# Designing an antibody Fv against a Spo0A domain protein

The target is the sporulation initiation factor Spo0A C-terminal domain-containing protein from Oscillospiraceae.

Target sequence: MDVTCEIEKNRQAEVVLACLGIARRYQGWRYIKTALEWALAGWEPDREVFIRLGVTYRVSAASVKQSVSRALWQARVHRPEELAYMTFYVDGTPNRTRRQLCALCTWLRAFEPVCVGNGVFRWRLRE

Starting binder, numbered sequentially along VH and along VL: VH: EVQLVESGGGLVQPGGSLRLSCAASGYTFRFSWMHWVRQAPGKGLEWVGYNVAISGSTNYNEKFKGRFTISSDKSKNTAYLQMNSLRAEDTAVYYCSRYDFFDLRDYWGQGTLVTVSS VL: DIQMTQSPSSLSASVGDRVTITCRASQAIGSRLAWYQQKPGKAPKLLIYSASSLETGVPSRFSGSGSGTDFTLTISSLQPEDFATYYCQEHYLGILTFGQGTKVEIK

The predicted pose of the binder on its target:
Amino acid sequence: MDVTCEIEKNRQAEVVLACLGIARRYQGWRYIKTALEWALAGWEPDREVFIRLGVTYRVSAASVKQSVSRALWQARVHRPEELAYMTFYVDGTPNRTRRQLCALCTWLRAFEPVCVGNGVFRWRLRE
Amino acid sequence: EVQLVESGGGLVQPGGSLRLSCAASGYTFRFSWMHWVRQAPGKGLEWVGYNVAISGSTNYNEKFKGRFTISSDKSKNTAYLQMNSLRAEDTAVYYCSRYDFFDLRDYWGQGTLVTVSS
Amino acid sequence: DIQMTQSPSSLSASVGDRVTITCRASQAIGSRLAWYQQKPGKAPKLLIYSASSLETGVPSRFSGSGSGTDFTLTISSLQPEDFATYYCQEHYLGILTFGQGTKVEIK
Repeated sequence: MDVTCEIEKNRQAEVVLACLGIARRYQGWRYIKTALEWALAGWEPDREVFIRLGVTYRVSAASVKQSVSRALWQARVHRPEELAYMTFYVDGTPNRTRRQLCALCTWLRAFEPVCVGNGVFRWRLRE
Repeated sequence: EVQLVESGGGLVQPGGSLRLSCAASGYTFRFSWMHWVRQAPGKGLEWVGYNVAISGSTNYNEKFKGRFTISSDKSKNTAYLQMNSLRAEDTAVYYCSRYDFFDLRDYWGQGTLVTVSS
Repeated sequence: DIQMTQSPSSLSASVGDRVTITCRASQAIGSRLAWYQQKPGKAPKLLIYSASSLETGVPSRFSGSGSGTDFTLTISSLQPEDFATYYCQEHYLGILTFGQGTKVEIK
């Protein structure tokens, strides 16, 4: 009974950011999007994610982490349940910013968004 | 289809221990949020805690912290509730439960009865 | 710590009656509320999620309303199979809190 349409892979990182309510004006938006795109392209998320982003954007890893943390804080305030589900409840752990980003990458590697009409998305396990 | 089956209930003396199992089938277990909920005879539902298999994230109702441990084994698609230092008031039917975010559907096992009595 | 208080604790009604059960949260919970039905000897069954969204396969005579602290489950025309205990449940970040339950008895 579900009417679904597939979303092109190059737009799926933005669907994650939209589901989390993260606005494009946050610098962390770009960093999270890039990490998600790397994950879709085959990179497994790891503890060096902020270093890799720092090299890419020519900023310090600490600046990347701070920007990502600020963006994820917005998601926690506005979409706390979505953030919790999509990060597999890692919110209360040490180094949560890195773990949350890596968990979002794991989510998008495992699940794809599908449109079910009226701007509504569902998540399904990738084949 | 999705099934959750609890096992491991039975009669145990006060101070004893028991491990409950929740065997899952019909879905991808590693991404599941598994809750344990209990119900004493004639009483309401009481949340015990959860475990998320992939992250290892675990949380408990403060009432049970230190006595109960929730865990899972992804290779066996099974969640566990280890109960120690059992008391008469722990007598209840214990359910495992999950909400499947992907099909927006609730799943419960049939429950397993734990009786703590001399 | 959120406390969920249901009202009434029990009620008796006839087939065809409109039944209303209320649930009050000790602080605002937005729409993070579900309603469950439990028949004797059975596991609970989800009826309503997100305060007002009907679960798949649940008859349309069930409806939920409310936001914030005050929530209502309504059965528009009670049927014999609706004899059960009803629980509200708040959820937040994986933590679940149940109301004490409302037993609905059919005369």

All structures here are modeled, and every binding effect is a prediction rather than a measurement.

## The VH loops and the target's aromatic surface

If the starting design acquires VH Trp33 to Ile and VH Leu104 to Tyr, which way does binding move?

Result: Upward, by prediction, making this variant the current lead. The smaller VH Ile33 keeps target Tyr89 but gives up target Tyr85 and Phe88. VH Tyr104 lies against target Tyr85 and Arg122, where leucine only grazed the arginine. VH Tyr50 also loses target Tyr89, and VH Phe102 loses target Trp107. The new ring may compensate for the one removed, but neither replacement is tested alone.

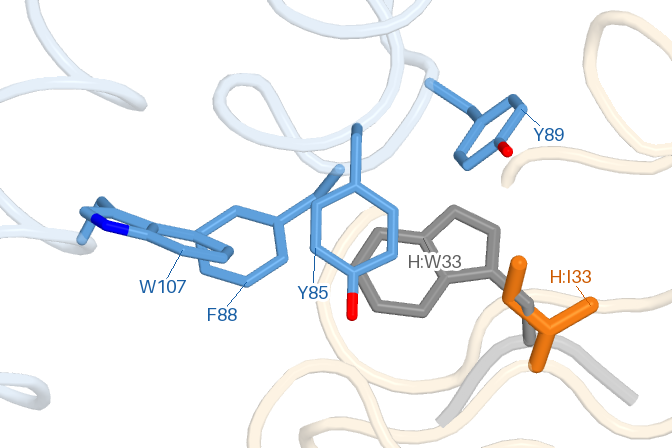
VH Trp33 to Ile, with the old side chain gray, the new one orange, and target Tyr85, Phe88, Tyr89 and Trp107 blue. Each close-up shows one of several predicted models, with close polar atoms joined by dashes; the text goes by what most predictions agree on, which may be fewer bonds.

Is VH Phe31 to Tyr likely to harm binding?

Result: No, it is predicted to help, and it is carried forward. The ring stays against target Phe88, Ala110 and Phe111, while contact with target Leu125 passes to VH Thr28. This hydrophobic patch apparently accommodates a hydroxyl, though no new hydrogen bond explains the gain.

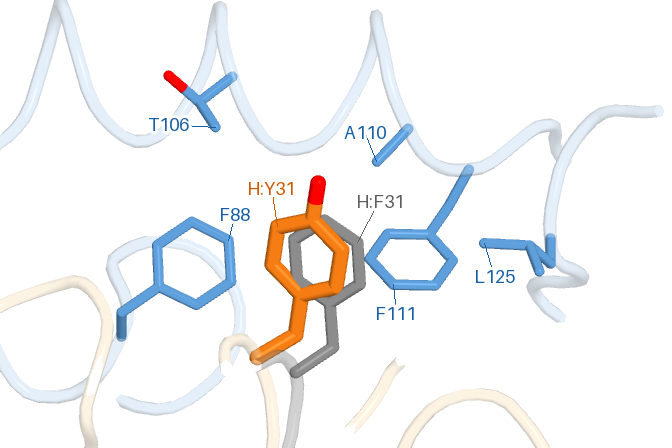
VH Phe31 to Tyr beside target Phe88, Ala110, Phe111 and Leu125.

Do VH Ile33 to Asp and VH Phe102 to His improve recognition of the target?

Result: No, predicted recognition worsens, and the current lead stays. VH Asp33 adds a hydrogen bond to target Tyr89, and VH His102 reaches target Trp123 as well as Phe111. However, VH Thr28 leaves target Leu125 and VH Phe101 leaves target Tyr89. Placing polar groups among aromatic rings may cost more than the bond repays.

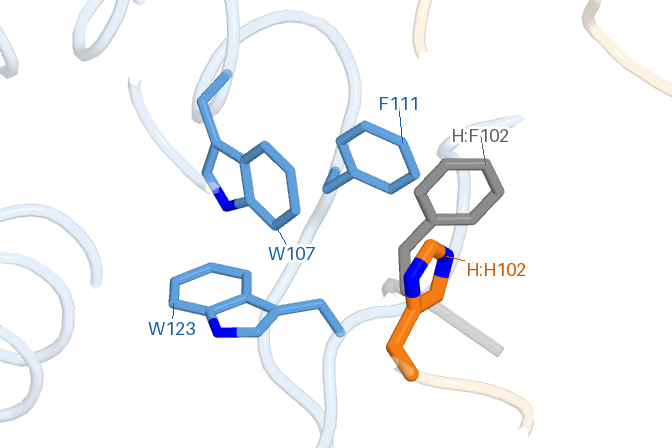
VH Phe102 to His beside target Trp107, Phe111 and Trp123.

## Around target Phe88 and Glu81

Are VH Tyr31 to Arg and VL Tyr92 to Leu tolerated without loss of affinity?

Result: No, predicted affinity falls sharply, and both are dropped. In the current lead, VH Tyr31 covers target Phe88, Ala110 and Phe111, and VL Tyr92 meets target Glu81. The variant cannot be placed reliably, so its contacts are unknown. A charge facing that hydrophobic patch is a plausible cause.

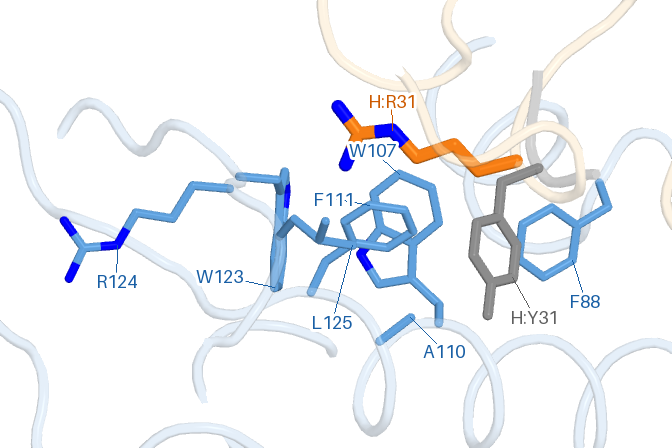
VH Tyr31 to Arg, laid onto the earlier design's pose, near target Phe88, Ala110 and Phe111.

With VH Ile54 to Leu and VL His91 to Tyr, is binding increased, decreased or unchanged?

Result: Greatly decreased in the prediction, so the current lead stands. Beforehand, VH Ile54 rests on target Phe88 and VL His91 brushes target Glu81. No trustworthy arrangement emerges afterward, so contacts cannot explain the loss.

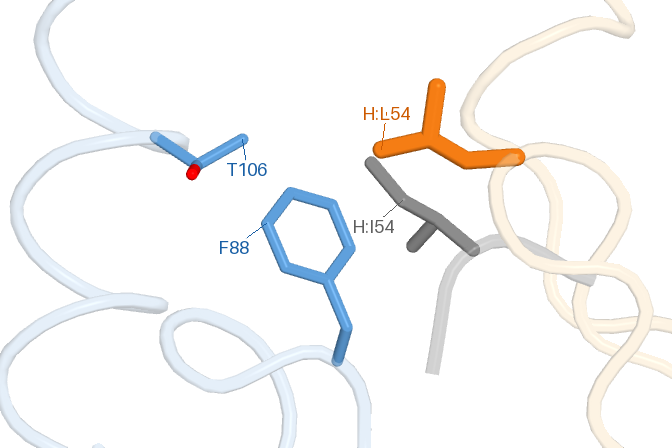
VH Ile54 to Leu near target Phe88 and Thr106.

If VH Ile54 to Val accompanies VL His91 to Tyr instead, where does binding go?

Result: Far downward, as modeled, and neither is kept. VH Val54 still meets target Phe88, and VL Tyr91 only skims target Glu81. That glutamate gains a salt bridge with VL Arg32 but loses its hydrogen bond to the VL Leu93 backbone, while VH Tyr104 leaves target Arg122. The shared VL Tyr91 is a suspect in both large losses, although both variants also alter VH Ile54.

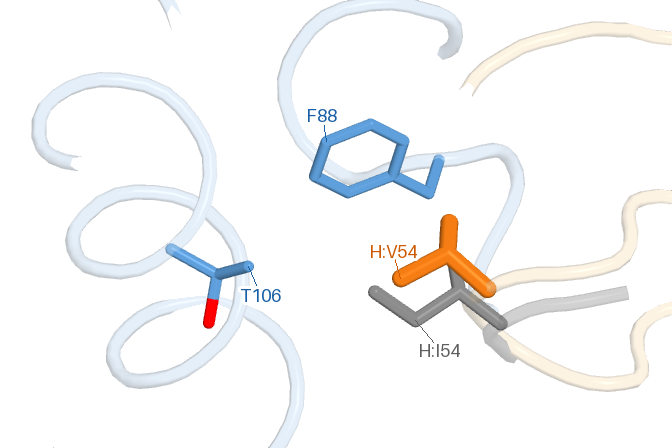
VH Ile54 to Val near target Phe88 and Thr106.

Are VH Phe101 to Leu and VL Arg32 to Asn likely to be harmful?

Result: Yes, the predicted harm is large, and both are discarded. VH Leu101 holds target Tyr85 but loses target Tyr89, VL Asn32 scarcely reaches target Glu81, and VH Thr28 leaves target Leu125. Removing a long, positive side chain that lay against the glutamate may be the costlier change.

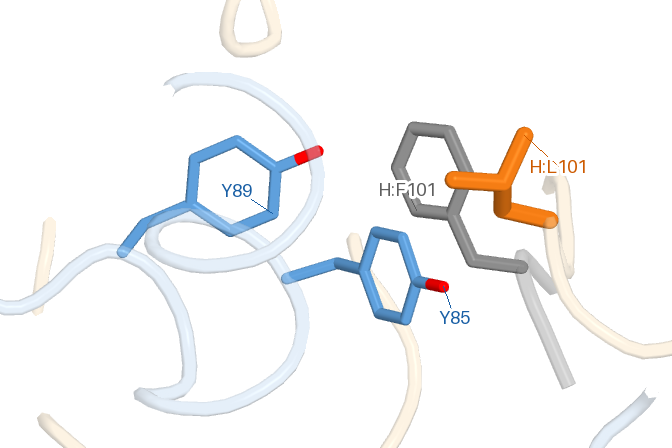
VH Phe101 to Leu beside target Tyr85 and Tyr89.

Do VH Ser32 to Tyr and VL Tyr92 to Arg confer better recognition?

Result: Yes, predicted recognition improves, and this becomes the current lead. VH Tyr32 reaches target Phe111, whereas serine had no stable partner. VL Arg92 touches target Glu81 less than tyrosine did, but VL Arg32 now forms a salt bridge there. VH Phe102 gains target Tyr85, while VH Thr28 loses target Leu125 and VH Phe101 loses target Tyr89. Added aromatic packing and charge pairing could both contribute.

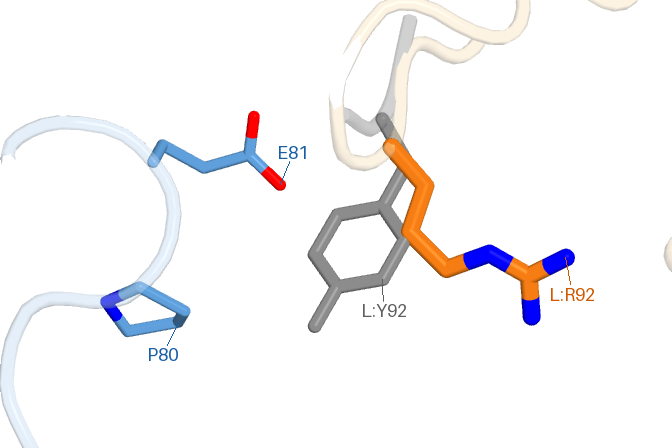
VL Tyr92 to Arg near target Pro80 and Glu81.

## The CDR3 loops and the helix bearing target Tyr85

Can the current lead accept VH Phe101 to Lys and VH Phe102 to Leu without losing affinity?

Result: Yes, predicted affinity is about the same, though neither is adopted. VH Phe101 lies against target Glu81, Glu82 and Tyr85, with a backbone hydrogen bond to the last; lysine makes no lasting contact. VH Phe102 touches target Cys19, Glu82, Tyr85, Met86, Trp107 and Trp123; leucine meets target Trp107, Phe111 and Trp123. The VL Arg32 salt bridge also goes, so the contacts suggest a loss that does not appear.

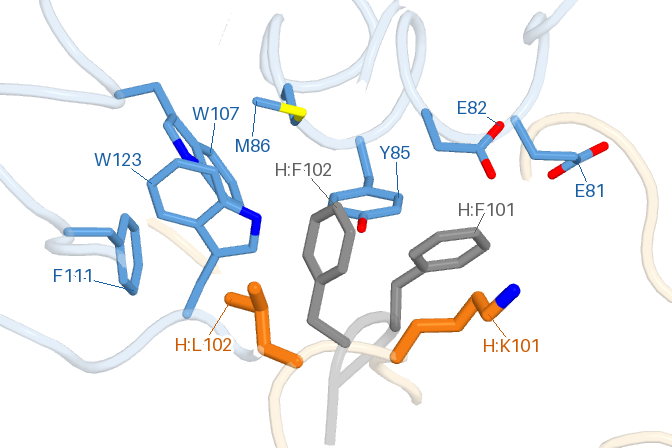
VH Phe101 to Lys and VH Phe102 to Leu near target Glu82, Tyr85, Trp107 and Trp123.

Do VH Phe101 to Tyr and VL Leu93 to Ser leave binding increased, decreased or unchanged?

Result: Essentially unchanged by prediction, so the current lead remains. VH Tyr101 adds a hydrogen bond to target Glu82. VL Ser93 keeps its backbone bond to target Glu81 and trades packing against target Pro80 and Glu81 for another hydrogen bond to that glutamate. The lost packing and a broken VL Arg32 salt bridge may offset these gains.

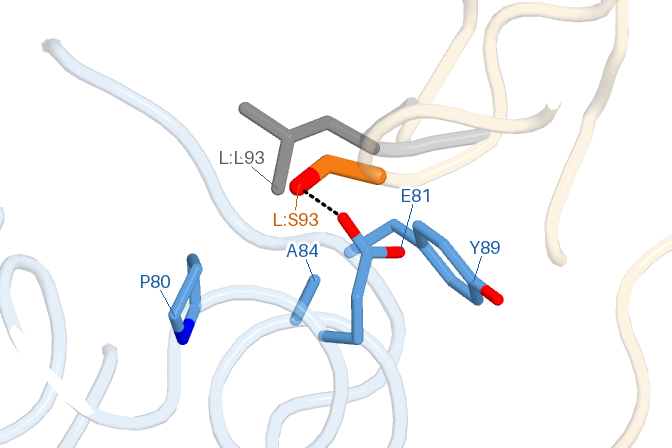
VL Leu93 to Ser near target Pro80, Glu81, Ala84 and Tyr89.

If the current lead acquires VH Tyr99 to Phe, which way does binding move?

Result: Probably nowhere; predicted binding stays flat and tyrosine is retained. Either ring only grazes target Tyr85, suggesting that the hydroxyl contributes little.

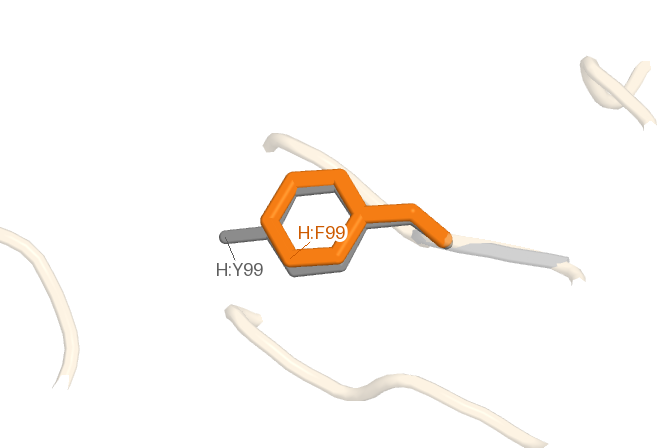
VH Tyr99 to Phe, with no target residue close enough to draw.

## Target Phe88, Tyr89 and their aromatic neighbors

Are VH Tyr31 to Ile and VH Ile33 to Leu likely to hurt binding?

Result: Yes, modeled binding weakens, and the pair is set aside. VH Ile31 keeps target Phe88 and Phe111 but loses target Ala110 and Leu125, while VH Leu33 preserves contact with target Tyr89. The narrower coverage at VH position 31 seems the likelier cause.

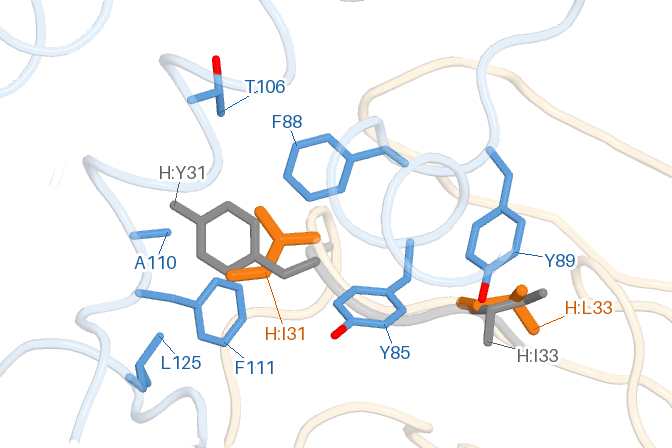
VH Tyr31 to Ile and VH Ile33 to Leu near target Phe88, Tyr89, Ala110, Phe111 and Leu125.

Does VH Ser57 to Leu improve recognition?

Result: No, predicted recognition worsens, so serine stays. It sits against target Tyr89 and hydrogen-bonds to that residue's backbone. Leucine cannot make this bond and touches target Val90 and Thr93 instead, while VH Ser55 loses its packing against target Phe88. This target loop appears to prefer a small polar partner.

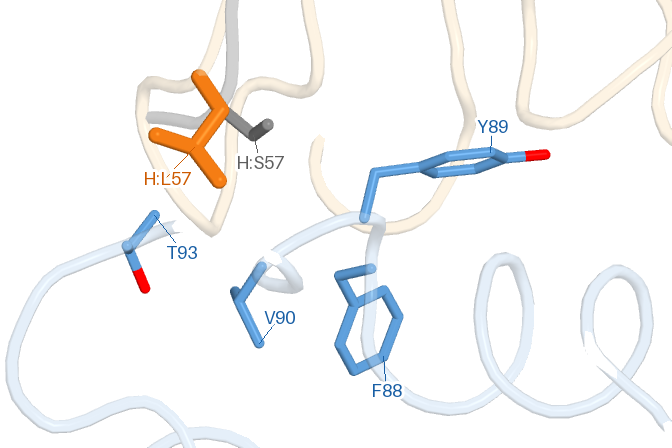
VH Ser57 to Leu beside target Phe88, Tyr89, Val90 and Thr93.

Are VH Phe101 to Gly and VH Phe102 to Tyr tolerated?

Result: Yes, with predicted affinity about level, leaving the current lead in place. Glycine forfeits the contacts with target Glu81, Glu82 and Tyr85, and the VL Arg32 salt bridge disappears. VH Tyr102 sits among target Tyr85, Trp107, Phe111 and Trp123. The VH Phe101 ring seems dispensable here.

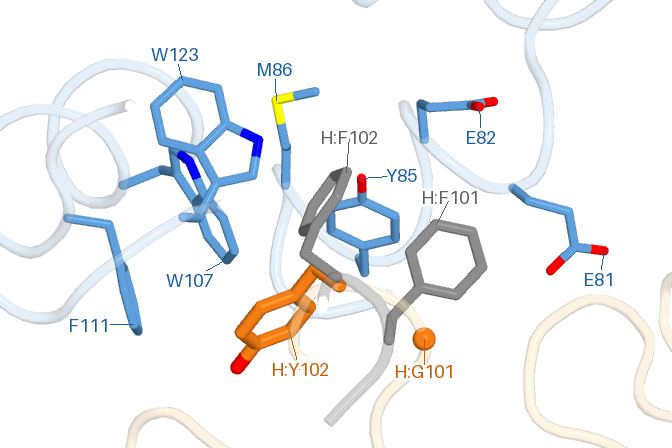
VH Phe101 to Gly and VH Phe102 to Tyr near target Tyr85, Trp107, Phe111 and Trp123.

Is binding increased, decreased or unchanged by VH Tyr32 to Met and VH Ile54 to Leu?

Result: Decreased, as computed, and neither is kept. VH Met32 lets go of target Phe111, while VH Leu54 still meets target Phe88. The lost ring contact or leucine's different branching could be responsible.

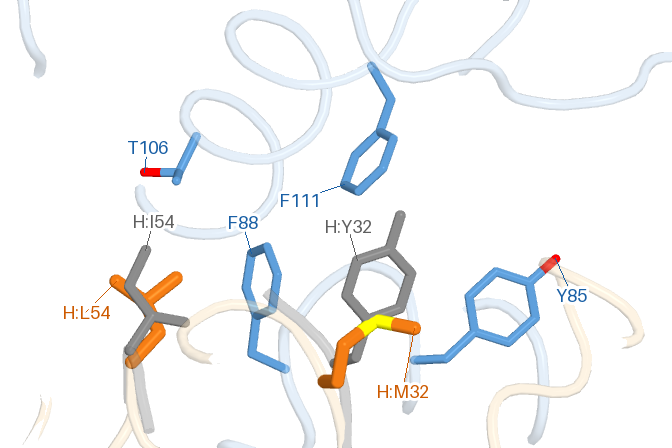
VH Tyr32 to Met and VH Ile54 to Leu near target Tyr85, Phe88, Thr106 and Phe111.

Where would VH Phe102 to Val and VL Arg32 to Lys take binding?

Result: Predicted binding hardly moves, so the current lead holds. VH Val102 trades phenylalanine's broad reach for just target Trp107 and Phe111, which apparently suffices. VL Lys32, also positive, preserves both the packing and the salt bridge with target Glu81.

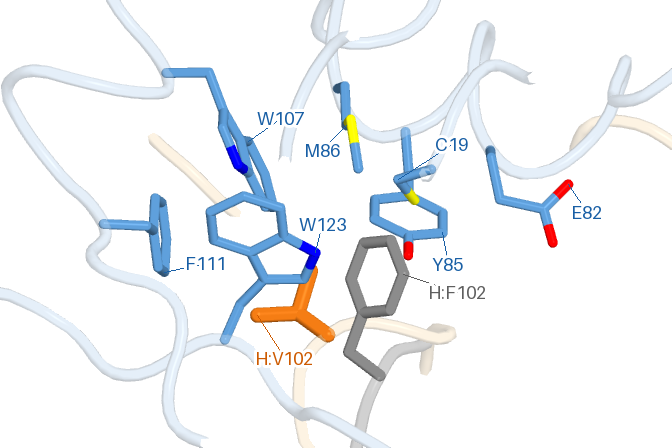
VH Phe102 to Val near target Tyr85, Met86, Trp107, Phe111 and Trp123.

Are VH Tyr50 to Leu and VH Ile54 to Phe likely to be harmful?

Result: Yes, predicted binding declines, and both are dropped. VH Leu50 and VH Val52 lose target Tyr89, although VH Phe54 adds target Thr106 to Phe88. VH Thr28 gains target Leu125 and VH Ile33 gains target Tyr85, but VH Arg105 comes near target Arg122. Thinner packing around target Tyr89 and repulsion between the arginines may outweigh the additions.

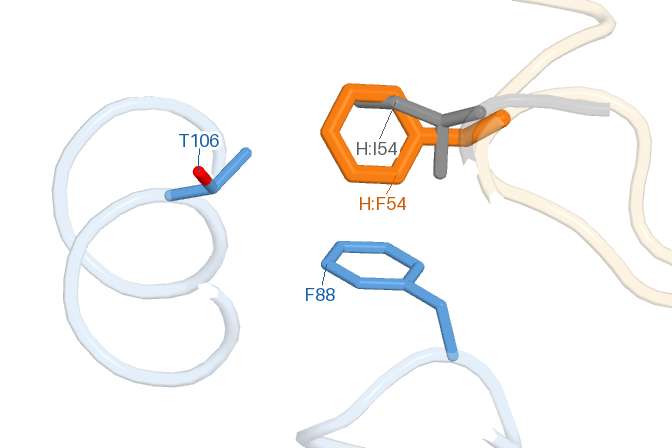
VH Ile54 to Phe near target Phe88 and Thr106.

## The whole interface

The best design carries VH Phe31 to Tyr, VH Ser32 to Tyr, VH Trp33 to Ile, VH Leu104 to Tyr and VL Tyr92 to Arg. It is predicted to bind far better than the start, with a confidently modeled interface.

Final sequence: VH: EVQLVESGGGLVQPGGSLRLSCAASGYTFRYYIMHWVRQAPGKGLEWVGYNVAISGSTNYNEKFKGRFTISSDKSKNTAYLQMNSLRAEDTAVYYCSRYDFFDYRDYWGQGTLVTVSS VL: DIQMTQSPSSLSASVGDRVTITCRASQAIGSRLAWYQQKPGKAPKLLIYSASSLETGVPSRFSGSGSGTDFTLTISSLQPEDFATYYCQEHRLGILTFGQGTKVEIK

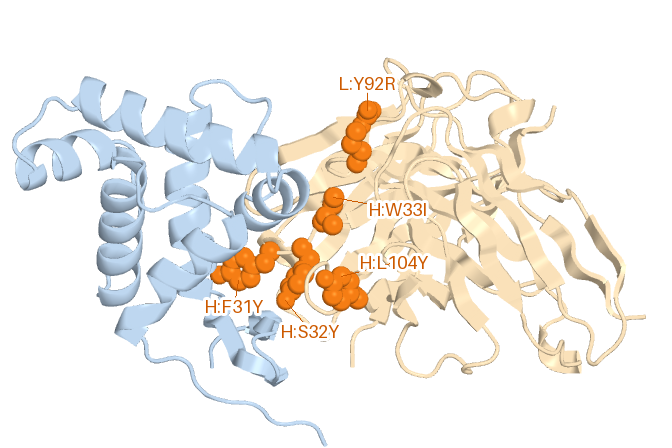
The final complex, with the target pale blue, the binder pale orange and side chains that differ from the start as orange spheres.

The predictions favor tyrosines at VH 31 and 32 against the hydrophobic patch around target Phe111. They also favor keeping VH Ile33, Tyr50, Val52 and Ile54 around target Phe88 and Tyr89, with the small hydroxyl-bearing VH Ser55 and Ser57 bonding to that loop's backbone. Target Glu81 appears to want arginine or lysine at VL 32 and a backbone hydrogen bond from VL 93. Despite their extensive contacts, VH 101 varies widely in the final background, and VH 102 accepts several aliphatic or aromatic side chains.

The predictions argue most directly against leucine at VH 57. Less certainly, because these replacements come in pairs, they discourage charge at VH 31 or 33, removing the rings at VH 31, 32 or 50, replacing VH Ile54, asparagine at VL 32 and tyrosine at VL 91.